# Fitting an antibody to the charged face of KhpA

How does a binder hold a surface on which acidic, basic and greasy side chains sit side by side? That is the problem posed by this site on KhpA, a bacterial RNA-binding protein. Its helices and strands offer hydrophobic patches, but a binder reaching for them must also accommodate the charges around them.

The target sequence is: MKELVEYIAKHIVTKPEEIRIVENQIGDKEVLLELYVADEDLGRIIGKKGKIAKNIRNILRAISLRKGIEYNLKIMETN

The starting antibody Fv is: VH: QVQLVESGGGLVQPGGSLRLSCAASGFTFSKRTMSWVRQAPGKGLEWVSAIIPSTDVTYYADSVKGRFTISRDNSKNTLYLQMNSLRAEDTAVYYCARDLFLSYDPGDDAVWGQGTLVTVSS VL: QSALTQPASVSGSPGQSITISCTGTSSDVRSLVDVSWYQQHPGKAPKLMIYGISKRPSGVSNRFSGSKSGNTASLTISGLQAGDEADYYCSSTIYHLDKHVFGTGTKVEIK

The two are predicted to dock like this:
Amino acid sequence: MKELVEYIAKHIVTKPEEIRIVENQIGDKEVLLELYVADEDLGRIIGKKGKIAKNIRNILRAISLRKGIEYNLKIMETN
Amino acid sequence: QVQLVESGGGLVQPGGSLRLSCAASGFTFSKRTMSWVRQAPGKGLEWVSAIIPSTDVTYYADSVKGRFTISRDNSKNTLYLQMNSLRAEDTAVYYCARDLFLSYDPGDDAVWGQGTLVTVSS
Amino acid sequence: QSALTQPASVSGSPGQSITISCTGTSSDVRSLVDVSWYQQHPGKAPKLMIYGISKRPSGVSNRFSGSKSGNTASLTISGLQAGDEADYYCSSTIYHLDKHVFGTGTKVEIK
């Protein structure tokens, strides 16, 4: 799953080399994907009214239903 | 030291308007997600709104959507909540808080203000 | 009508362990992720005790621990002390709804 999110994200952002995804098993059939992007790309990955982030989550939801594994996406701020 | 200080609370009539401010210091304000959280007297915490860094993306609880507007001025390190069409059920202590929505790992840095009281009464 | 339900109160004796539950009871809570726990003494702002389900901020006693099983998160307080008497709230972001939610709150009493 992280490869799919990485592929989508790197075609949206201006600094694809700064993309990092951490995959966490948070339950038996629950996975949390933590997506890091460059600070200037945070707005691009979220999109106007949050629509891009929402669409990525919708794709993950469709896969979750098919595989019986709940995939969650968390977009990480950097300090 | 990291600090959040709310102001602008007070007594207002139903249907009225009020603008809350939250002055931030001790961190890079422009890079952090900020939220408003309220607590009615004797009741639990209710998330109200959040604003995402480096973008104008805002989110609202259903109870305030269309009536409240969150905004920020990064040049002044200040978070705002414009509250319109106020109702009695909006009576609460309003807190500003850092890092509630987009789950930046707060580590040692989770910060809440002390709150400002808004009373909506005739 | 919170999406996260907690018991109204939990009590214990000094030195005992207690556990506070936080359950996603709405169909809108598909997965309970990124759970935080807050302690609130009367008249004070909430204090973060646990984040990321089980991570503890610096300066928070290791008597506080968090866990999750299914759609229920738990806060455990071991070695219960008088200063632990407070209200406790869980919280989580429901990402597909673009909302953050707090649990209904639990009063911890020392008896």
């Amino acid at each position: 799953m992280k490869e799919l999110v990485e592929y989508i994200a790197k075609h949206i952002v201006t600094k694809p080399e700064e993309i990092r995804i951490v995959e966490n098993q948070i339950g038996d059939k629950e996975v949390l994907l933590e997506l890091y992007v460059a600070d200037e790309d945070l707005g691009r990955i979220i999109g106007k009214k949050g629509k891009i982030a929402k669409n990525i989550r919708n794709i993950l939801r469709a896969i979750s239903l098919r595989k019986g594994i709940e995939y969650n996406l968390k977009i990480m701020e950097t300090n | 030291q990291v600090q959040l200080v709310e102001s602008g609370g007070g007594l207002v009539q139903p249907g009225g308007s009020l603008r809350l401010s939250c002055a931030a210091s001790g961190f890079t304000f422009s890079k952090r997600t900020m939220s408003w959280v309220r607590q009615a007297p004797g009741k639990g915490l209710e998330w109200v709104s959040a604003i995402i860094p480096s973008t104008d993306v805002t989110y609202y609880a259903d109870s305030v959507k269309g009536r409240f507007t969150i905004s920020r001025d990064n040049s002044k390190n200040t978070l705002y909540l414009q509250m319109n069409s106020l109702r009695a059920e909006d009576t609460a202590v309003y807190y500003c808080a850092r890092d509630l929505f987009l789950s930046y790992d707060p580590g040692d840095d989770a910060v809440w203000g002390q709150g400002t009281l808004v009373t909506v009464s005739s | 009508q919170s999406a996260l339900t907690q018991p109204a109160s939990v009590s214990g004796s000094p030195g005992q362990s207690i556990t506070i539950s936080c359950t996603g009871t709405s169909s809108d809570v598909r997965s309970l992720v990124d759970v935080s726990w807050y302690q609130q003494h009367p008249g004070k702002a909430p204090k973060l005790m646990i984040y990321g389900i089980s991570k503890r901020p610096s300066g928070v006693s290791n008597r506080f621990s968090g866990s999750k099983s299914g759609n229920t998160a738990s806060l455990t307080i071991s070695g219960l002390q008088a200063g632990d008497e407070a209200d406790y709230y869980c919280s989580s972001t429901i990402y597909h709804l673009d909302k953050h939610v707090f649990g209904t709150g639990t009063k911890v009493e020392i008896k």

All structures and effects on binding here are computed, not measured, and reflect how a structure prediction model judges the interface. Numbering runs sequentially along each chain, without an antibody numbering scheme.

In the starting model, the heavy chain lies against target L42, G43, I46 and E77, with heavy-chain K31 forming a salt bridge to target D39. The light chain meets the strands, where light-chain D34 pairs with target K74 and light-chain K68 with target E30. Each step makes a substitution in the running best, initially this design, and is compared with it.

## Heavy-chain T55V

Should we expect T55V to leave predicted binding intact, or change it? It leaves it essentially intact, and T55 stays.

This CDR-H2 threonine rests against G43 in a target helix, and valine does the same. The two side chains have similar shapes, so the tie suggests that the hydroxyl matters little here. Heavy-chain Y104 also picks up a contact with target M76, to no evident benefit.

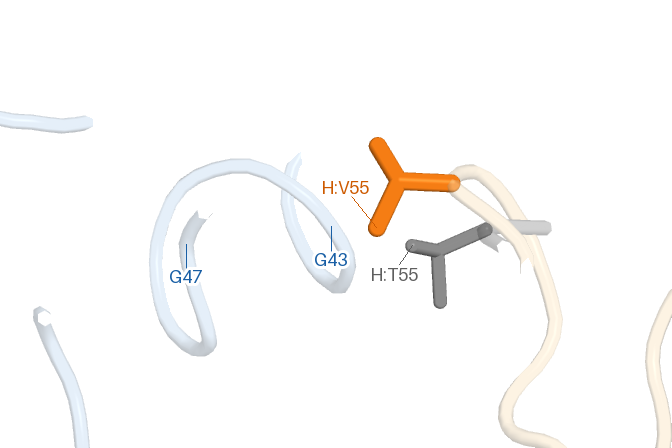
Heavy-chain T55V beside target G43 and G47, with the old side chain in grey, the new one in orange and target residues in blue. Dashes in these pictures mark polar contacts in a single prediction; a bond that most other predictions lack is treated as absent in the text.

## Heavy-chain Y59M

Is the Y59M variant predicted to be better, worse or tied? Worse, so the tyrosine is kept.

Y59, in CDR-H2, only grazes target I46 and G50, yet with methionine the model cannot place the antibody reliably. Such faint contacts hardly explain the loss. The rigid ring may support neighbouring binder residues in a way that a flexible chain cannot.

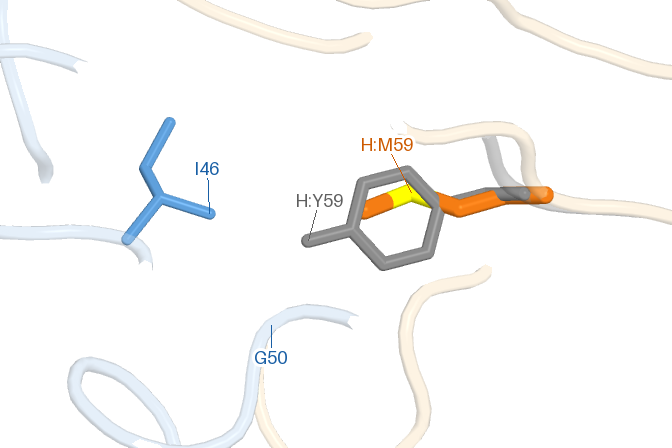
Heavy-chain Y59M with target I46 and G50.

## Light-chain I53P

Is the effect of I53P on modelled affinity enhancing, neutral or detrimental? Detrimental, and the substitution is dropped.

This CDR-L2 isoleucine brushes target I26, while the proline variant has no dependable binding geometry. Proline restricts the backbone and removes an amide hydrogen, so a distorted loop is a plausible cause.

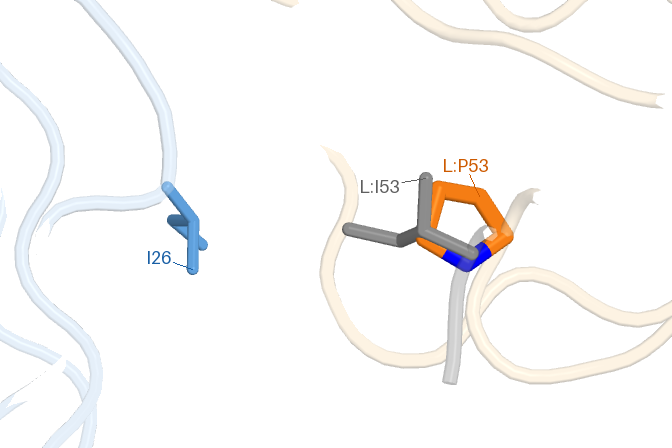
Light-chain I53P with target I26.

## Heavy-chain Y104N

Is predicted complex formation favoured or disfavoured by Y104N? Neither, and the running best keeps Y104.

In the starting design this CDR-H3 tyrosine has no consistent contact with the target. Asparagine lies against target M76 and E77 and hydrogen-bonds to the E77 backbone. New contacts need not bring a net gain, perhaps because a polar group must give up water to make them.

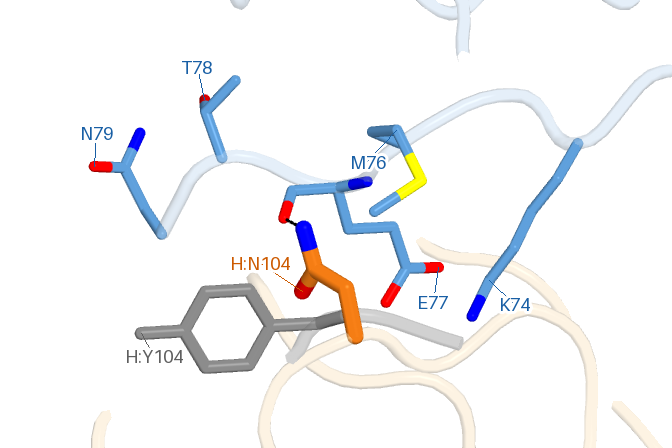
Heavy-chain Y104N with target K74, M76, E77, T78 and N79.

## Heavy-chain D99E

Would you expect D99E to loosen the binder's modelled hold? Yes, it loosens it greatly, so D99 remains.

D99, in CDR-H3, already sits near another negative charge, target E77. With glutamate, no convincing arrangement of the complex emerges. The extra methylene may bring the acids closer together or disturb the base of the loop.

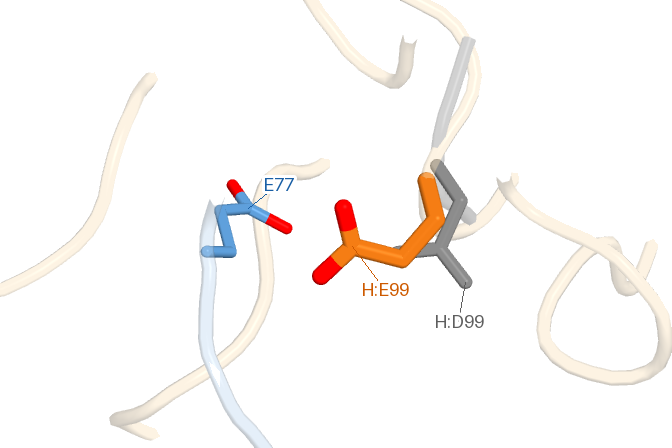
Heavy-chain D99E near target E77, with the variant laid onto the earlier design's pose.

## Light-chain S31D

Does S31D preserve predicted binding, or change it? It changes it, much for the worse, and is discarded.

This CDR-L1 serine hydrogen-bonds to target E30, whereas the aspartate variant cannot be positioned with confidence. The likely reason is that a hydroxyl can donate a hydrogen bond to glutamate, while a carboxylate ordinarily cannot and repels it instead.

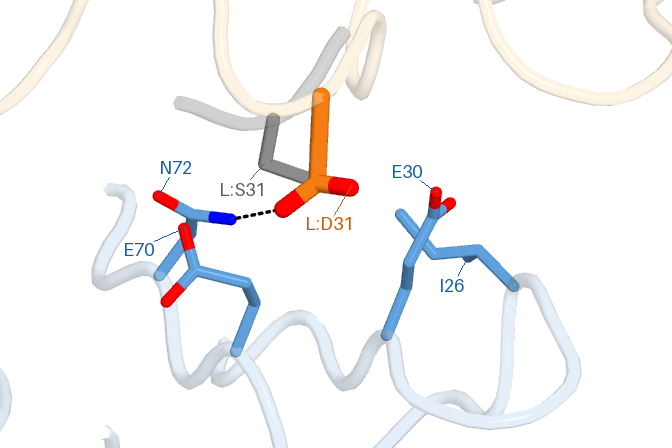
Light-chain S31D with target I26, E30, E70 and N72.

## Light-chain R30D

Does R30D come out better, worse or tied in the predictions? Far worse, so R30 is retained.

R30, in CDR-L1, lies against target R61 despite their shared positive charge. Aspartate might seem a natural partner for R61, but the model finds no trustworthy complex. Arginines can stack against each other, and target E70 is also nearby, so the reversal may trade useful packing for a new repulsion.

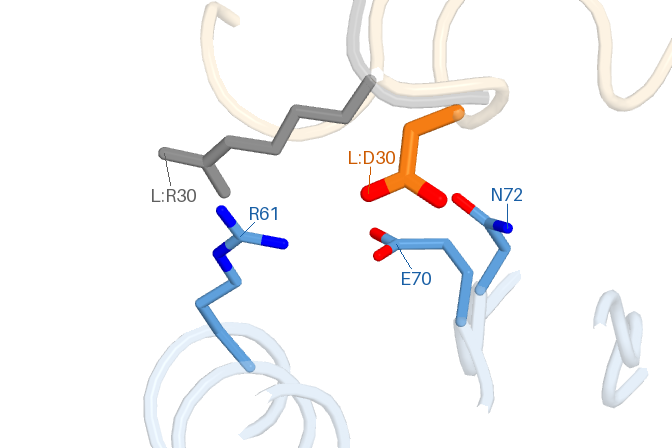
Light-chain R30D near target R61, E70 and N72, with the variant laid onto the earlier design's pose.

## Light-chain R30G

Does R30G enhance computed affinity, leave it alone or harm it? It harms it severely, and R30 again stays.

Glycine removes the side chain that meets target R61 without adding an acid, and the placement again becomes uncertain. Repulsion therefore cannot account for both results. More probably the arginine itself contributes, through its reach, its charge or its support of the loop.

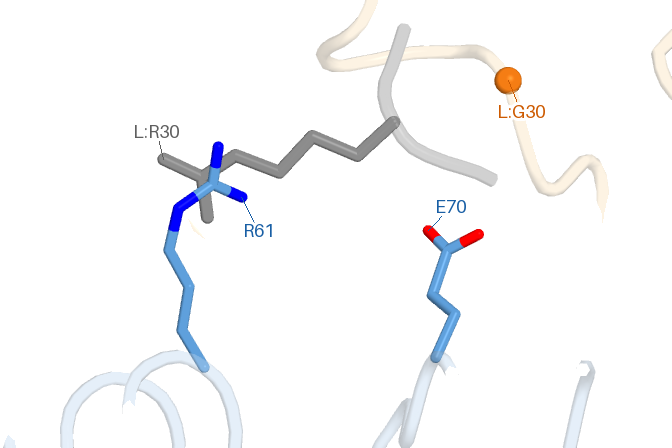
Light-chain R30G with target R61 and E70.

## Heavy-chain D105S

Does D105S favour or disfavour the modelled complex? It favours it, and the variant becomes the running best.

Neither aspartate nor serine at this CDR-H3 position touches the target consistently at this stage. Elsewhere, light-chain R30 gains a salt bridge to target E70, light-chain S31 settles against target E30, and light-chain H96 hydrogen-bonds to target R61. Heavy-chain L102 loses contact with target E77. Removing the charge may let the loop, and with it the whole Fv, sit differently.

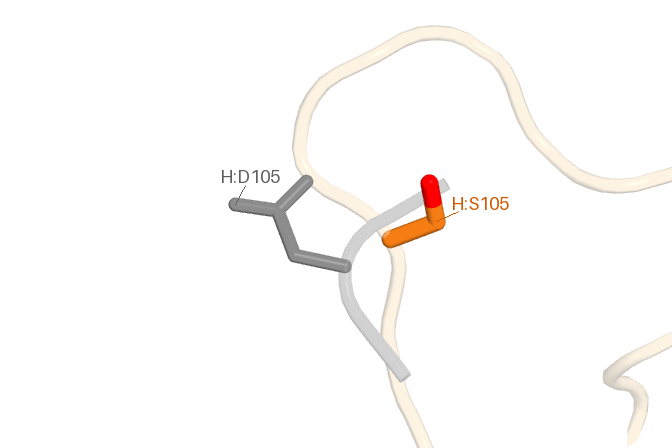
Heavy-chain D105S, with no target residue close enough to be drawn.

## Heavy-chain P53L

Is P53L expected to weaken the binder's grip? No, the predicted grip tightens, and P53L is carried forward with D105S.

The CDR-H2 proline rests on target E77, while leucine has no lasting target contact. E77 exchanges its hydrogen bond with heavy-chain T33 for bonds involving heavy-chain R32, through backbone, and heavy-chain S54. Light-chain V33 also reaches target L32. Freeing the backbone from proline's ring may let the neighbours find these partners.

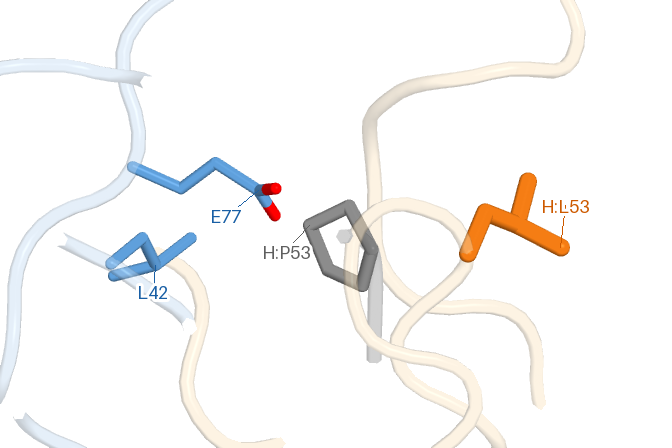
Heavy-chain P53L with target L42 and E77.

## Light-chain T93D

Should T93D leave computed binding as it is, or change it? It changes it for the better, and joins the running best.

This CDR-L3 position makes no regular target contact with either side chain, but CDR-H3 gains backbone-mediated hydrogen bonds. Heavy-chain L102 bonds with target K74, and heavy-chain S103 with target R57 and, backbone to backbone, with target I75. The bond between heavy-chain R32 and target E77 disappears, and light-chain Y95 leaves target R57 and K74. The aspartate seems to act indirectly, possibly by influencing how CDR-H3 sits.

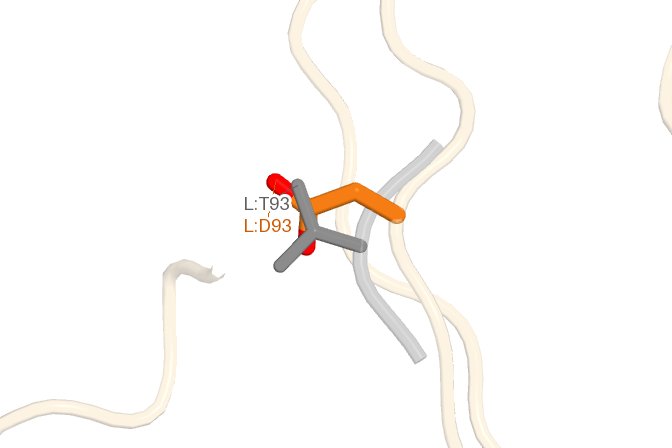
Light-chain T93D, with no target residue close enough to be drawn.

## Heavy-chain D109E

Would you call D109E a predicted gain, loss or tie? A large loss, so D109 is kept.

Neither acid at this CDR-H3 position engages the target, and the only contact lost is between light-chain K68 and target I26. The contacts do not explain so large an effect. The shorter acid may be needed for the loop's own structure.

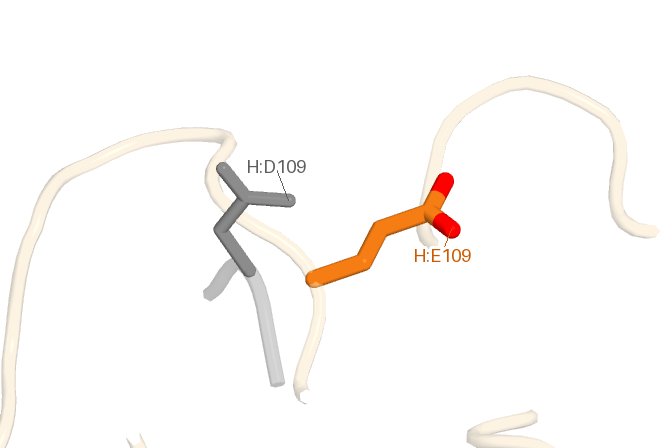
Heavy-chain D109E, with no target residue close enough to be drawn.

## Light-chain V33A

Is V33A enhancing, neutral or detrimental for predicted affinity? About neutral, and the running best keeps V33.

This CDR-L1 valine covers I26, L32 and N72 on the target's strands. Alanine retains only N72, and light-chain D34 loses its packing against target K74. The tie suggests that these contacts contribute less than their appearance implies.

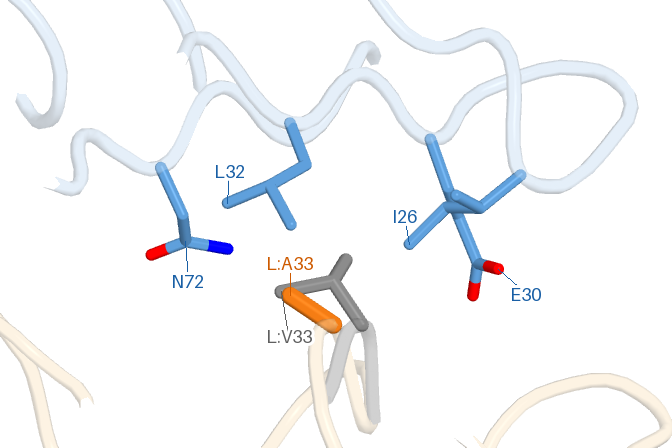
Light-chain V33A with target I26, E30, L32 and N72.

## Heavy-chain Y104V

Is computed complex formation helped or hindered by Y104V? It is strongly hindered, and Y104 stays.

In the running best, this CDR-H3 tyrosine now nestles against target I46, R57 and I75 and hydrogen-bonds to R57. Valine merely skims target K74 and M76. Heavy-chain I52 also loses target I46, heavy-chain S54 its bond to target E77, and light-chain D28 its salt bridge to target R61.

Valine lacks both the ring's reach and its hydroxyl. Asparagine was tolerated before the tyrosine had these contacts, so the position's importance probably depends on the surrounding design, although the replacements also differ chemically.

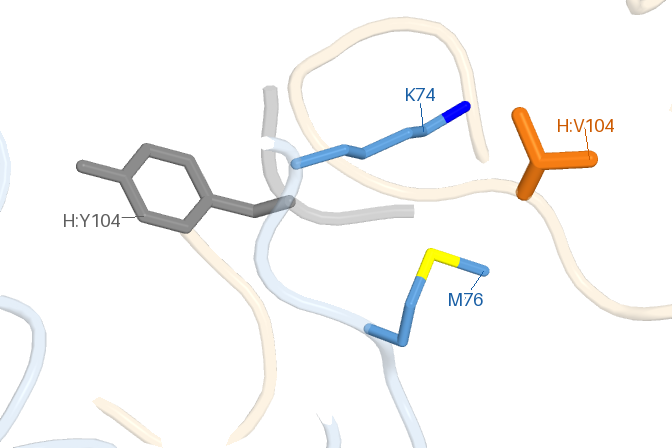
Heavy-chain Y104V with target K74 and M76, with the old binder laid onto the new pose.

## Heavy-chain L102F

Would L102F slacken the predicted hold on the target? Yes, markedly, so L102 remains.

This CDR-H3 leucine takes part in a backbone-mediated hydrogen bond with target K74, whereas phenylalanine makes no stable contact. Heavy-chain S105 loses its own bond to K74, light-chain D34 its packing there, and light-chain V33 its contact with target L32. Light-chain Y95 regains K74, evidently without compensating. The bulkier ring may push the loop out of alignment with the strand.

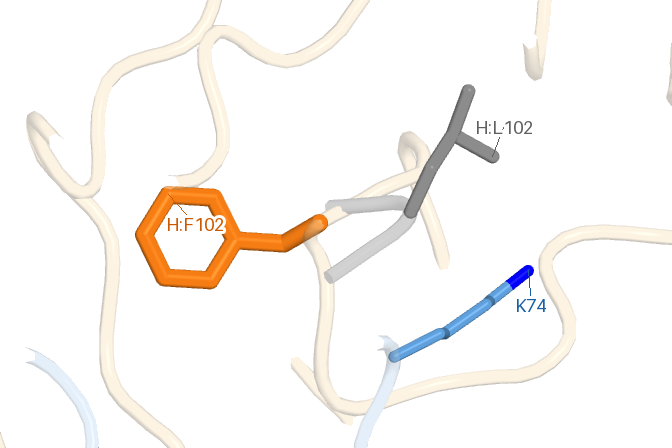
Heavy-chain L102F with target K74.

## The resulting design

The best design overall is heavy-chain D105S + P53L with light-chain T93D. It is predicted to bind far better than the start, with a confidently modelled interface.

Its sequence is: VH: QVQLVESGGGLVQPGGSLRLSCAASGFTFSKRTMSWVRQAPGKGLEWVSAIILSTDVTYYADSVKGRFTISRDNSKNTLYLQMNSLRAEDTAVYYCARDLFLSYSPGDDAVWGQGTLVTVSS VL: QSALTQPASVSGSPGQSITISCTGTSSDVRSLVDVSWYQQHPGKAPKLMIYGISKRPSGVSNRFSGSKSGNTASLTISGLQAGDEADYYCSSDIYHLDKHVFGTGTKVEIK

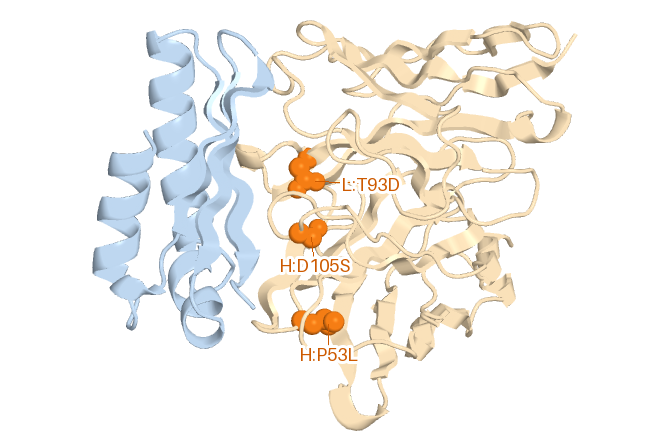
The whole final complex, with the target in pale blue, the binder in pale orange and side chains that differ from the start as orange spheres.

## What KhpA wants from a binder

The predictions favour a CDR-H3 that lies along the target strand, with heavy-chain L102, S103 and S105 making backbone-mediated hydrogen bonds to target K74 and I75. In this arrangement, heavy-chain 104 suits tyrosine, which combines packing against target I46 and I75 with a hydrogen bond to target R57. Heavy-chain I52 and V57 add hydrophobic cover over I46, and heavy-chain S54 offers a hydroxyl to target E77.

Around this centre, the modelled charges are matched locally. Heavy-chain K31 meets target D39, while light-chain R30 and K68 meet target E70 and E30, with light-chain S31 as a neutral donor to E30. Light-chain D28, D34 and D98 answer target R61, K74 and the K54/R57 pair, respectively.

The predictions argue against acids at light-chain 30 and 31, glycine at light-chain 30, proline at light-chain 53 and longer acids at heavy-chain 99 and 109. They also disfavour heavy-chain methionine at 59, phenylalanine at 102 and valine at 104. Heavy-chain 55 and light-chain 33 tolerate the modest changes tried. The computed gains come from serine at heavy-chain 105, leucine at heavy-chain 53 and aspartate at light-chain 93, which appear to work by helping other residues meet the target.